Student: The site on this target has a glycine in a helix, a spot with no side chain among several glutamates. The protein is a ParB-related ThiF-related cassette protein E domain-containing protein from Bacteroidales, possibly just one domain of it, and the binder is a nanobody.

The target sequence is MNLFTTLSDVLGNGCTATITIAQKDGIMTVGVLPGNDLVKDAAKNSIVPLNISGTPEELDEGFVAAIAEPIKKTTGLLVDMAAYERAAEEAKAKSKMEEERKAAEKTRKEQYNGYVALAEANLKEQKYRDALKCVESARKVATDAEWPVLDTLERKINETSGSGALFGPADDKSDGKNVTLTQAKGKKKAAPVNEDAEDNEDNDGEE

The starting nanobody is EVQLVESGGGLVQAGGSLRLSCVASGINSGIKVMAWYRQPPGNERDWVATIAGRITSYADSVKGRFTVSRDNAKNTLYLQMNSLEPEDTATYYCWDYDREIWGQGTLVTVSS

Backbone model:
């Protein structure tokens, strides 16, 4: 089949061809409009349909030959336009993804440092259970490289609280107040999450 | 065995005219679907015009200036080239679509 073989040869990957056939008084008019879904509408508007008219017998003989080179040129332009637009979109997406990754890492690091600082502050005030809660919260956002630092801090808290007992009843001044990071300035209370709301962070990605 | 022979090329001033011929020999079924191509110096061969029966098509760069025609009694394809420009300088080839054969070419030089 010469028509579809020719169209296959002249259409690039991702290109389309819309064929419209009309007939009046023994004359057929066949329009061919190539397209590509990845090309913006403004660029598509510069593509002019190719119209060929003749009797059915004339079109059987000459239509395929008459359209091959004009359509090949147009589809080549469409493929080039689509490639340019794809490359531009990929570059934009890659730049946006990198910015989002950097912002997420900055946020993660701030949370980690904040919980470590709270753990140390609670330890200094002899609030050992509160300090250990802060270490636990830091672990939820810590990287693998940060984990040994938290192990050392946890060990220090346990040793300072005495004979290895995690919660000596008489020595622990924990009140549950300084265990959550907040956006408010100063040392006003965190949200009143004294105990069971340990799910402050739903993600611990380290990238 | 079919052979295509182009003729009518030469040197012409800008704004001038030439008529190229392509004679097909060894044909017992006539010429049906034919084309003109051209190869500018140092460039690839470019399509110029196609004729199939009464159907014609032209490259945008020659539309309105060039006319393709044929004489079936003589098995001859013509290219009438008017309003020639220096950019039309090339070796011109005829192509038989059905037999997939080229002619030897005829040189057209358009001086400014």
């Amino acid at each position: 089949m010469n028509l579809f073989t020719t169209l296959s040869d002249v259409l690039g990957n991702g290109c389309t061809a819309t064929i419209t056939i009309a007939q009046k008084d023994g004359i057929m008019t066949v329009g061919v409009l190539p397209g590509n879904d990845l090309v913006k509408d403004a660029a598509k508007n510069s593509i002019v349909p190719l119209n060929i008219s003749g009797t059915p017998e004339e079109l059987d003989e000459g239509f395929v030959a008459a359209i091959a080179e004009p359509i090949k040129k147009t589809t080549g332009l469409l493929v080039d336009m689509a490639a340019y637009e794809r490359a531009a979109e990929e570059a934009k997406a890659k730049s946006k993804m990198e910015e989002e990754r950097k912002a997420a890492e900055k946020t993660r690091k701030e949370q980690y440092n904040g919980y470590v600082a709270l753990a140390e502050a609670n330890l200094k005030e002899q609030k050992y259970r509160d300090a250990l809660k802060c270490v636990e919260s830091a672990r939820k956002v810590a990287t693998d490289a940060e984990w040994p630092v938290l192990d050392t801090l946890e060990r220090k808290i346990n040793e300072t609280s005495g004979s290895g007992a995690l919660f000596g009843p008489a020595d622990d001044k924990s009140d549950g107040k300084n265990v959550t990071l907040t956006q408010a300035k100063g040392k006003k209370k965190a949200a009143p999450v004294n105990e069971d709301a340990e799910d402050n962070e739903d993600n611990d990605g380290e990238e | 065995e079919v052979q295509l022979v182009e003729s009518g090329g030469g040197l012409v001033q800008a704004g001038g005219s030439l008529r190229l011929s392509c004679v097909a020999s060894g044909i017992n079924s006539g010429i049906k679907v034919m084309a003109w191509y051209r190869q500018p110096p140092g460039n690839e061969r470019d399509w110029v015009a196609t004729i199939a029966g009464r159907i014609t098509s032209y490259a945008d760069s020659v539309k309105g200036r060039f006319t393709v025609s044929r004489d079936n009694a003589k098995n001859t394809l013509y290219l009438q080239m008017n309003s020639l420009e220096p950019e039309d300088t090339a070796t011109y080839y005829c192509w038989d679509y059905d037999r997939e054969i080229w002619g030897q070419g005829t040189l057209v030089t358009v001086s400014s």

Tutor: That glycine is Gly62, numbering each chain sequentially rather than by an antibody scheme. The site runs along the target's helical residues from Glu58 to Lys73, with Ile52 on a nearby strand. All the structures and outcomes here are computed predictions, untested by experiment.

Student: What does the candidate T50V/A52I/R54G do to CDR2?

Tutor: The binder's Thr50 rests on target Ala65, Ala52 covers Gly62, and Arg54 forms a salt bridge with Glu58. The candidate ranks far lower than the start and has no reliable binding pose. Crowding over the glycine or losing the charge pair could be responsible, but the mutations can't be separated.

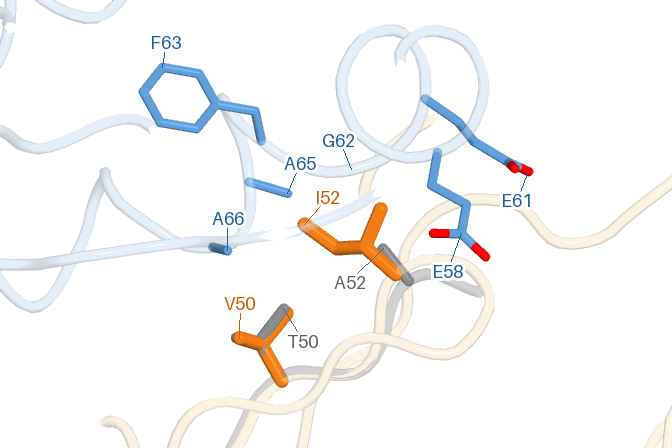
A52I and T50V overlaid on the earlier pose near target Gly62 and Ala65, with old side chains gray, new ones orange and target residues blue. Throughout, dashed lines are the polar contacts of just the one model drawn; the text counts only contacts that most of the models share.

Student: And K32R/V33I/A52S/S57R?

Tutor: In CDR1, Lys32 grazes target Glu61 and Val33 lies against it. In CDR2, Ala52 covers Gly62 and Ser57 hydrogen-bonds to the backbone of target Ala66. This set is predicted to be strongly deleterious. No convincing pose emerges, and although every side chain grows, none can be singled out.

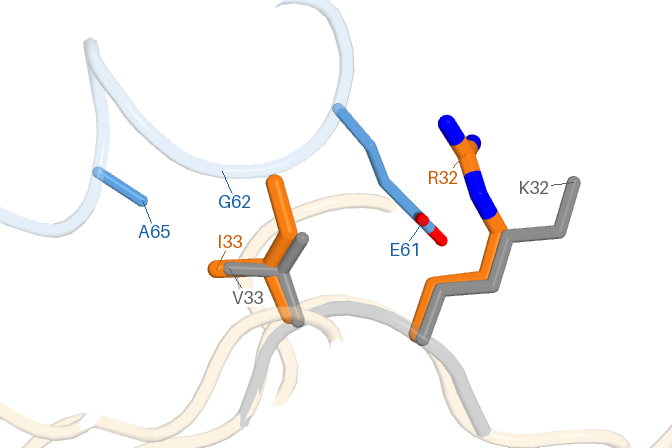
K32R and V33I overlaid on the earlier pose, beside target Glu61, Gly62 and Ala65.

Student: What about A52Y alone?

Tutor: It replaces the methyl group facing target Gly62, and is predicted to destabilize the complex greatly. The binder's placement becomes uncertain. A glycine lets a partner come very close to the helix backbone, which probably leaves no room for a tyrosine ring.

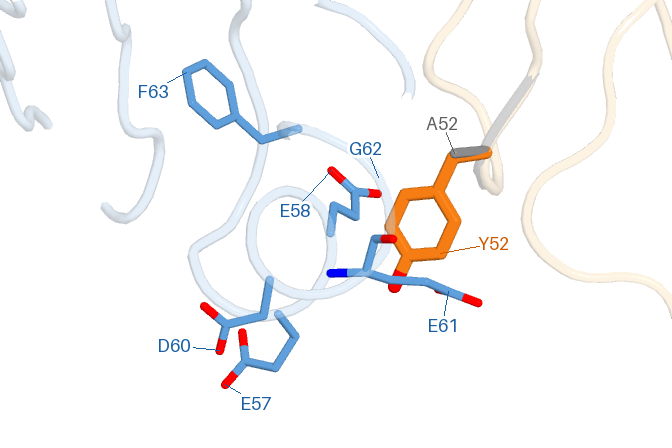
A52Y overlaid on the earlier pose, near target Glu61, Gly62 and Phe63.

Student: And S57R alone?

Tutor: Ser57 supplies the hydrogen bond to the target's Ala66 backbone. With arginine, the design ranks far lower and lacks a dependable pose. A long, charged side chain likely fits poorly beside the target's nonpolar Ile52 and Ala66.

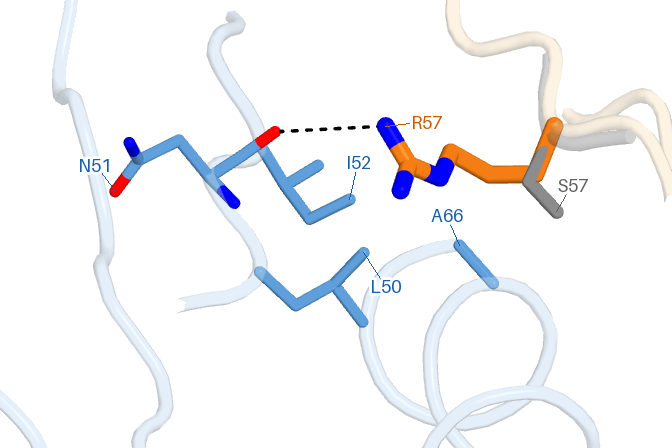
S57R with target Leu50, Ile52 and Ala66.

Student: How does V33P fare in CDR1?

Tutor: Val33 leans on target Glu61. Proline is predicted to be beneficial, making this the best design so far. Pro33 sits against target Ala65, while the binder's Ile31 picks up Glu61 and Thr50 reaches Ala66. The ring restricts the backbone and may hold the loop in a shape that suits the helix.

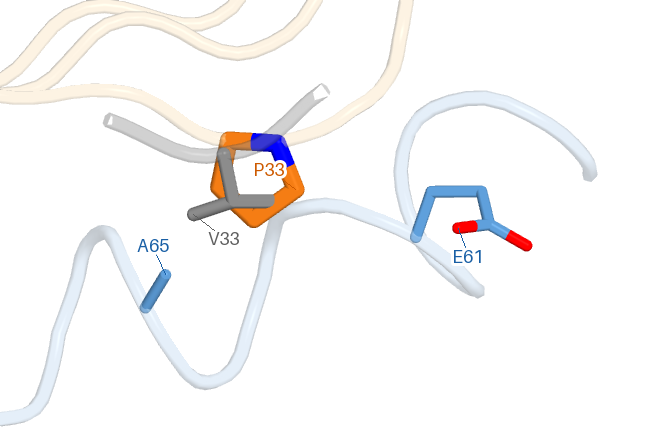
V33P with target Glu61 and Ala65.

Student: With Pro33 in place, what does T50I/R54D/Y97W do?

Tutor: Thr50 touches target Ala65 and Ala66, Arg54 holds Glu58 through a salt bridge and a backbone hydrogen bond, and Tyr97 in CDR3 contacts Met1 and Ala65. The combination ranks far lower, with no trustworthy pose. Aspartate would face the like charge of Glu58, a plausible cause that isn't isolated here.

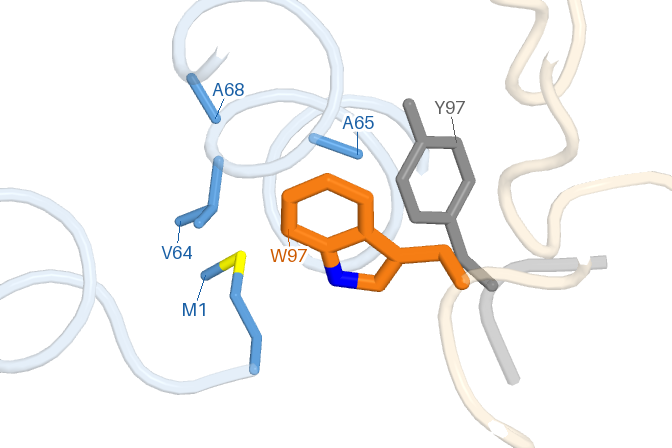
Y97W with target Met1, Ala65 and Ala68.

Student: Suppose that tryptophan comes in I31T/S57A/Y97W instead?

Tutor: Ile31 lies on target Glu61, Ser57 touches and hydrogen-bonds to Ala66, and Tyr97 meets Met1 and Ala65. The predicted effect is neutral, so the V33P design stays. Thr31 only brushes Glu61, Ala57 keeps its contact without the hydrogen bond, and Trp97 extends to target Ala68. Gains and losses may cancel. Tryptophan is tolerated here, which shifts suspicion for the previous candidate toward T50I or R54D.

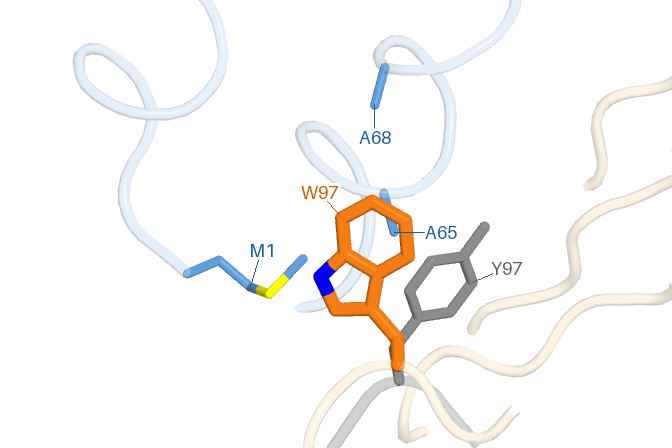
Y97W beside target Met1, Ala65 and Ala68.

Student: How about I31R/Y97M/D98E?

Tutor: Ile31 again starts on target Glu61 and Tyr97 on Met1 and Ala65, while Asp98 has no lasting contact. These mutations are predicted to stabilize the complex, and all carry forward in the best design so far. Arg31 forms a salt bridge with Glu61 as the binder's Lys32 loses its own. Met97 keeps the tyrosine's partners, and Glu98 just reaches Met1. Arginine may be better placed to pair with that glutamate, though the credit belongs to the set.

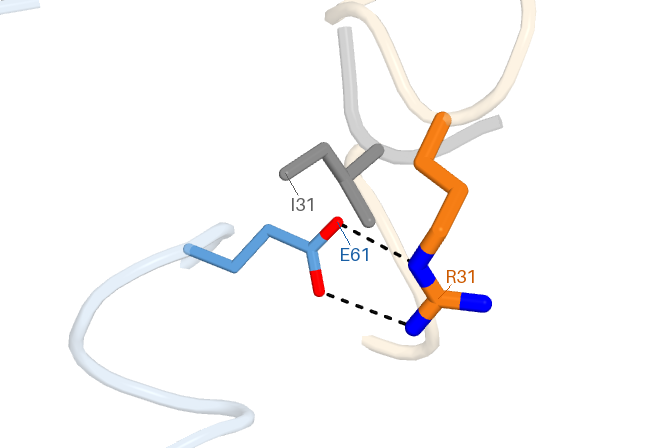
I31R and target Glu61, with the old binder overlaid on the new pose.

Student: What if P33V now restores the valine?

Tutor: Pro33 at this point contacts target Met1 and Ala65. The reversal ranks lower, so proline stays. Val33 keeps Ala65 but misses Met1, and the binder's Thr50 slips off Ala65. Proline is thus favored in both backgrounds, perhaps for the way it shapes the loop.

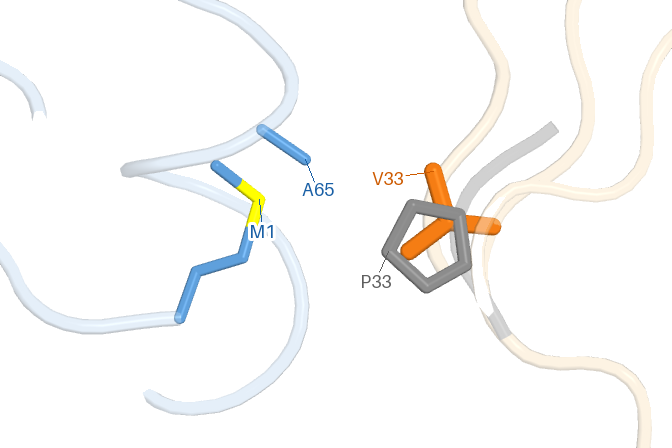
P33V with target Met1 and Ala65.

Student: What does S57T do?

Tutor: Ser57 still touches target Ala66 and bonds to its backbone. Threonine is predicted to be neutral and isn't kept. It preserves the hydrogen bond and adds contact with target Ile52, while the binder's Thr50 loses Ala65. There seems to be room for an extra methyl group, with no clear gain from it.

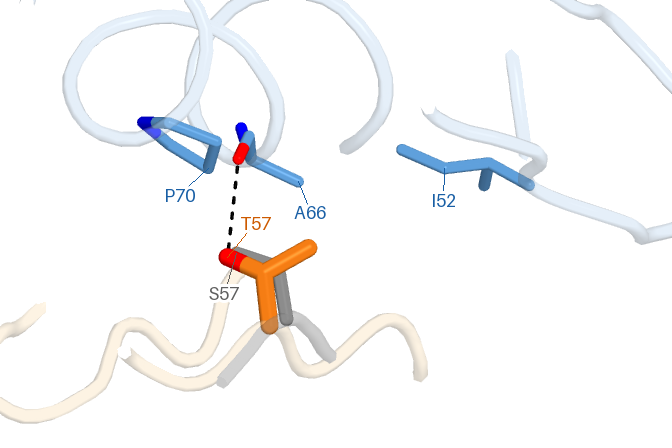
S57T with target Ile52, Ala66 and Pro70.

Student: And A52Y/R54K/I55Y/T56R, across CDR2?

Tutor: Ala52 covers target Gly62, Arg54 rests on Glu58, and Ile55 touches Ile52, Glu58 and Gly62. Thr56 skims the target's Ile52. The prediction is strongly deleterious, and no clear pose remains. A52Y has a similar effect alone, so this says little about the other mutations.

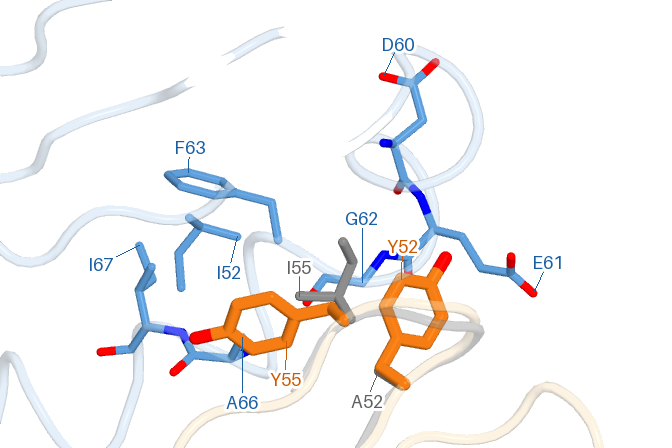
I55Y and A52Y overlaid on the earlier pose, near target Ile52, Gly62 and Phe63.

Student: What about R54K/I55L/S57T/E100D?

Tutor: Arg54 lies on target Glu58, Ile55 on Ile52, Glu58 and Gly62, and Ser57 on Ala66. Glu100 in CDR3 makes no steady contact. This candidate ranks higher and becomes the best design so far.

Lys54 forms a salt bridge with Glu58, and Leu55 nestles among target Ile52, Leu59, Gly62, Phe63 and Ala66. Thr57 keeps the hydrogen bond and reaches Ile52 and Pro70, while Asp100 stays clear. In the framework, Asp46 gains a salt bridge with target Lys73 and Trp95 meets Glu69. Leucine plausibly fits the hydrophobic patch between strand and helix better, but only S57T has a separate result, and that is neutral.

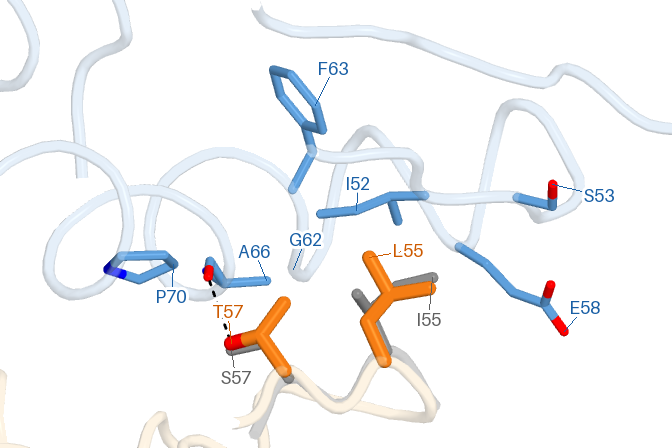
I55L and S57T with target Ile52, Phe63, Ala66 and Pro70.

Student: Building on that design, what does T50K do?

Tutor: Thr50 now only lightly touches target Ala65, Ala66 and Glu69. Lysine is predicted to destabilize the complex severely, and the pose becomes unreliable. Although Glu69 offers an opposite charge, the space over the alanines is probably too tight. Light contact need not mean spare room.

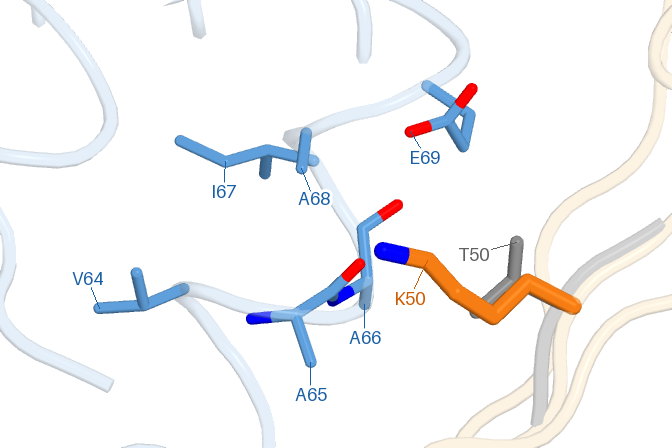
T50K overlaid on the earlier pose, near target Ala65, Ala66 and Glu69.

Student: And G53D?

Tutor: The binder's Gly53, in CDR2, makes glancing contact with target Glu61. Aspartate ranks far lower, without a credible pose. It may be repelled by the glutamate, or the loop may need a backbone shape that glycine adopts more easily.

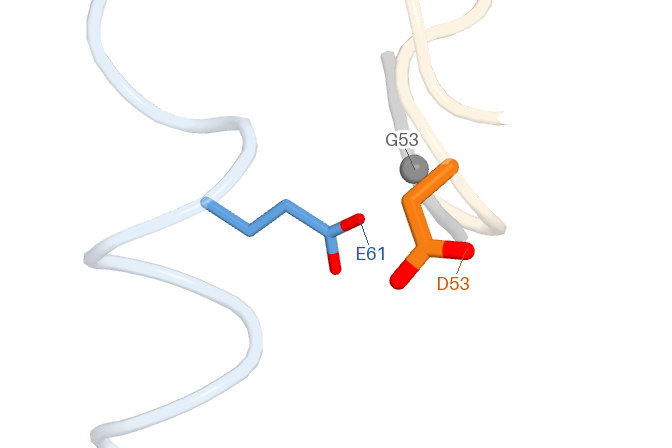
G53D overlaid on the earlier pose, next to target Glu61.

Student: How does L55N fare?

Tutor: Leu55 occupies the patch formed by target Ile52, Leu59, Gly62, Phe63 and Ala66. Asparagine is predicted to be highly deleterious, leaving the binder with no settled position. It is close to leucine in size, so polarity is the likely problem: burying an amide there would cost its hydrogen bonds to water.

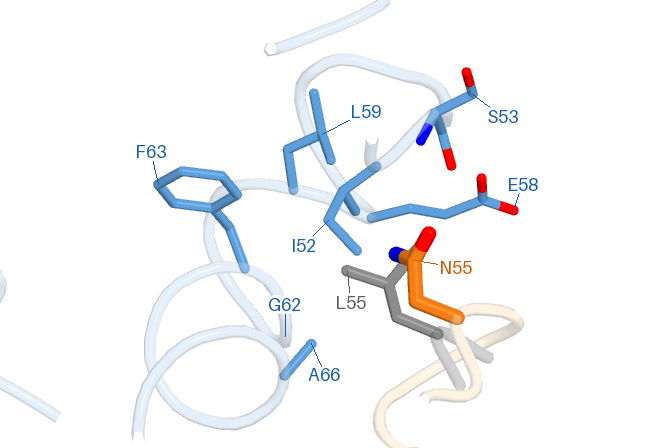
L55N with target Ile52, Leu59, Phe63 and Ala66.

Student: What happens with T50H/L55T/T57A?

Tutor: Thr50 skims target Ala65, Ala66 and Glu69, Leu55 fills the hydrophobic patch, and Thr57 touches Ile52, Ala66 and Pro70 while bonding to the Ala66 backbone. The candidate ranks far lower. The binder is modelled on a different part of the target, with His50 against Gly114 and Leu118, Thr55 hydrogen-bonded to Asn122 and Lys127, and Ala57 grazing Ala117 and Ala121. The move likely reflects a poor fit at the original site more than a good new one.

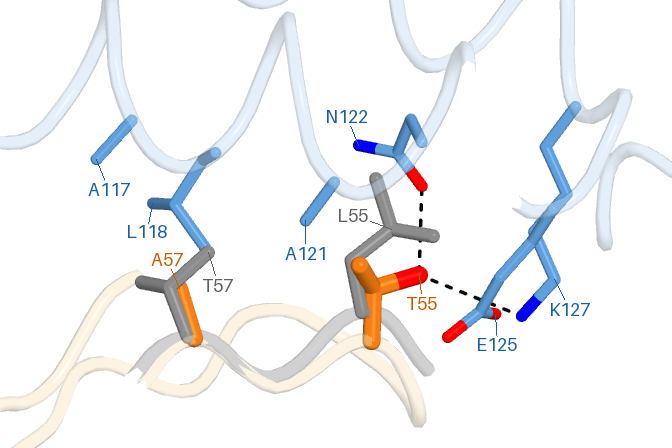
L55T and T57A near target Ala121, Asn122 and Lys127, with the old binder overlaid on the new pose.

Student: Which design is best overall?

Tutor: The one carrying I31R/V33P/R54K/I55L/S57T/Y97M/D98E/E100D. It ranks far higher than the start, though its predicted interface is only moderately confident.

Its sequence is EVQLVESGGGLVQAGGSLRLSCVASGINSGRKPMAWYRQPPGNERDWVATIAGKLTTYADSVKGRFTVSRDNAKNTLYLQMNSLEPEDTATYYCWDMERDIWGQGTLVTVSS

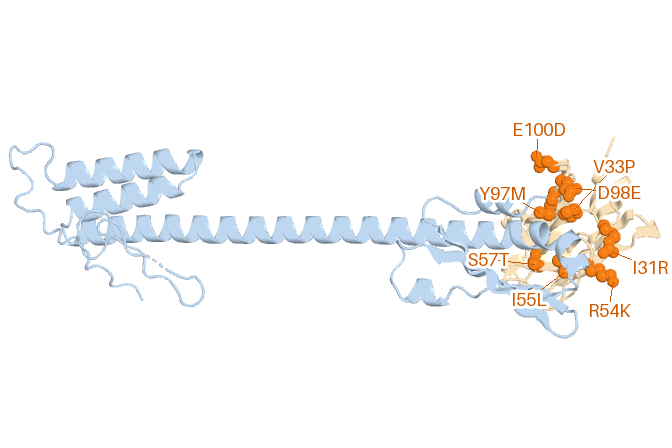
The whole final complex, with the target pale blue, the binder pale orange and side chains that differ from the start as orange spheres.

Student: So what does this target want from a binder?

Tutor: The predictions favor a close-fitting, largely nonpolar center with complementary charges around it. In the center, that means a hydrophobic side chain such as leucine at binder position 55, against target Ile52, Leu59 and Phe63. It also means small residues at 52 over Gly62 and at 57 over Ala66, threonine at 50, glycine at 53, and proline at 33 against Ala65.

Around that, the favored design pairs the binder's Arg31 with Glu61, Lys54 with Glu58 and Asp46 with Lys73, though none of these salt bridges is assessed alone. Its Tyr37, Trp47 and Trp95 lie against target Glu69, with Trp47 also covering Pro70. Position 97 appears more permissive. The predictions argue against bulky or long side chains at 50, 52 and 57, a polar one at 55, and aspartate at 53, and probably at 54, facing the target's glutamates.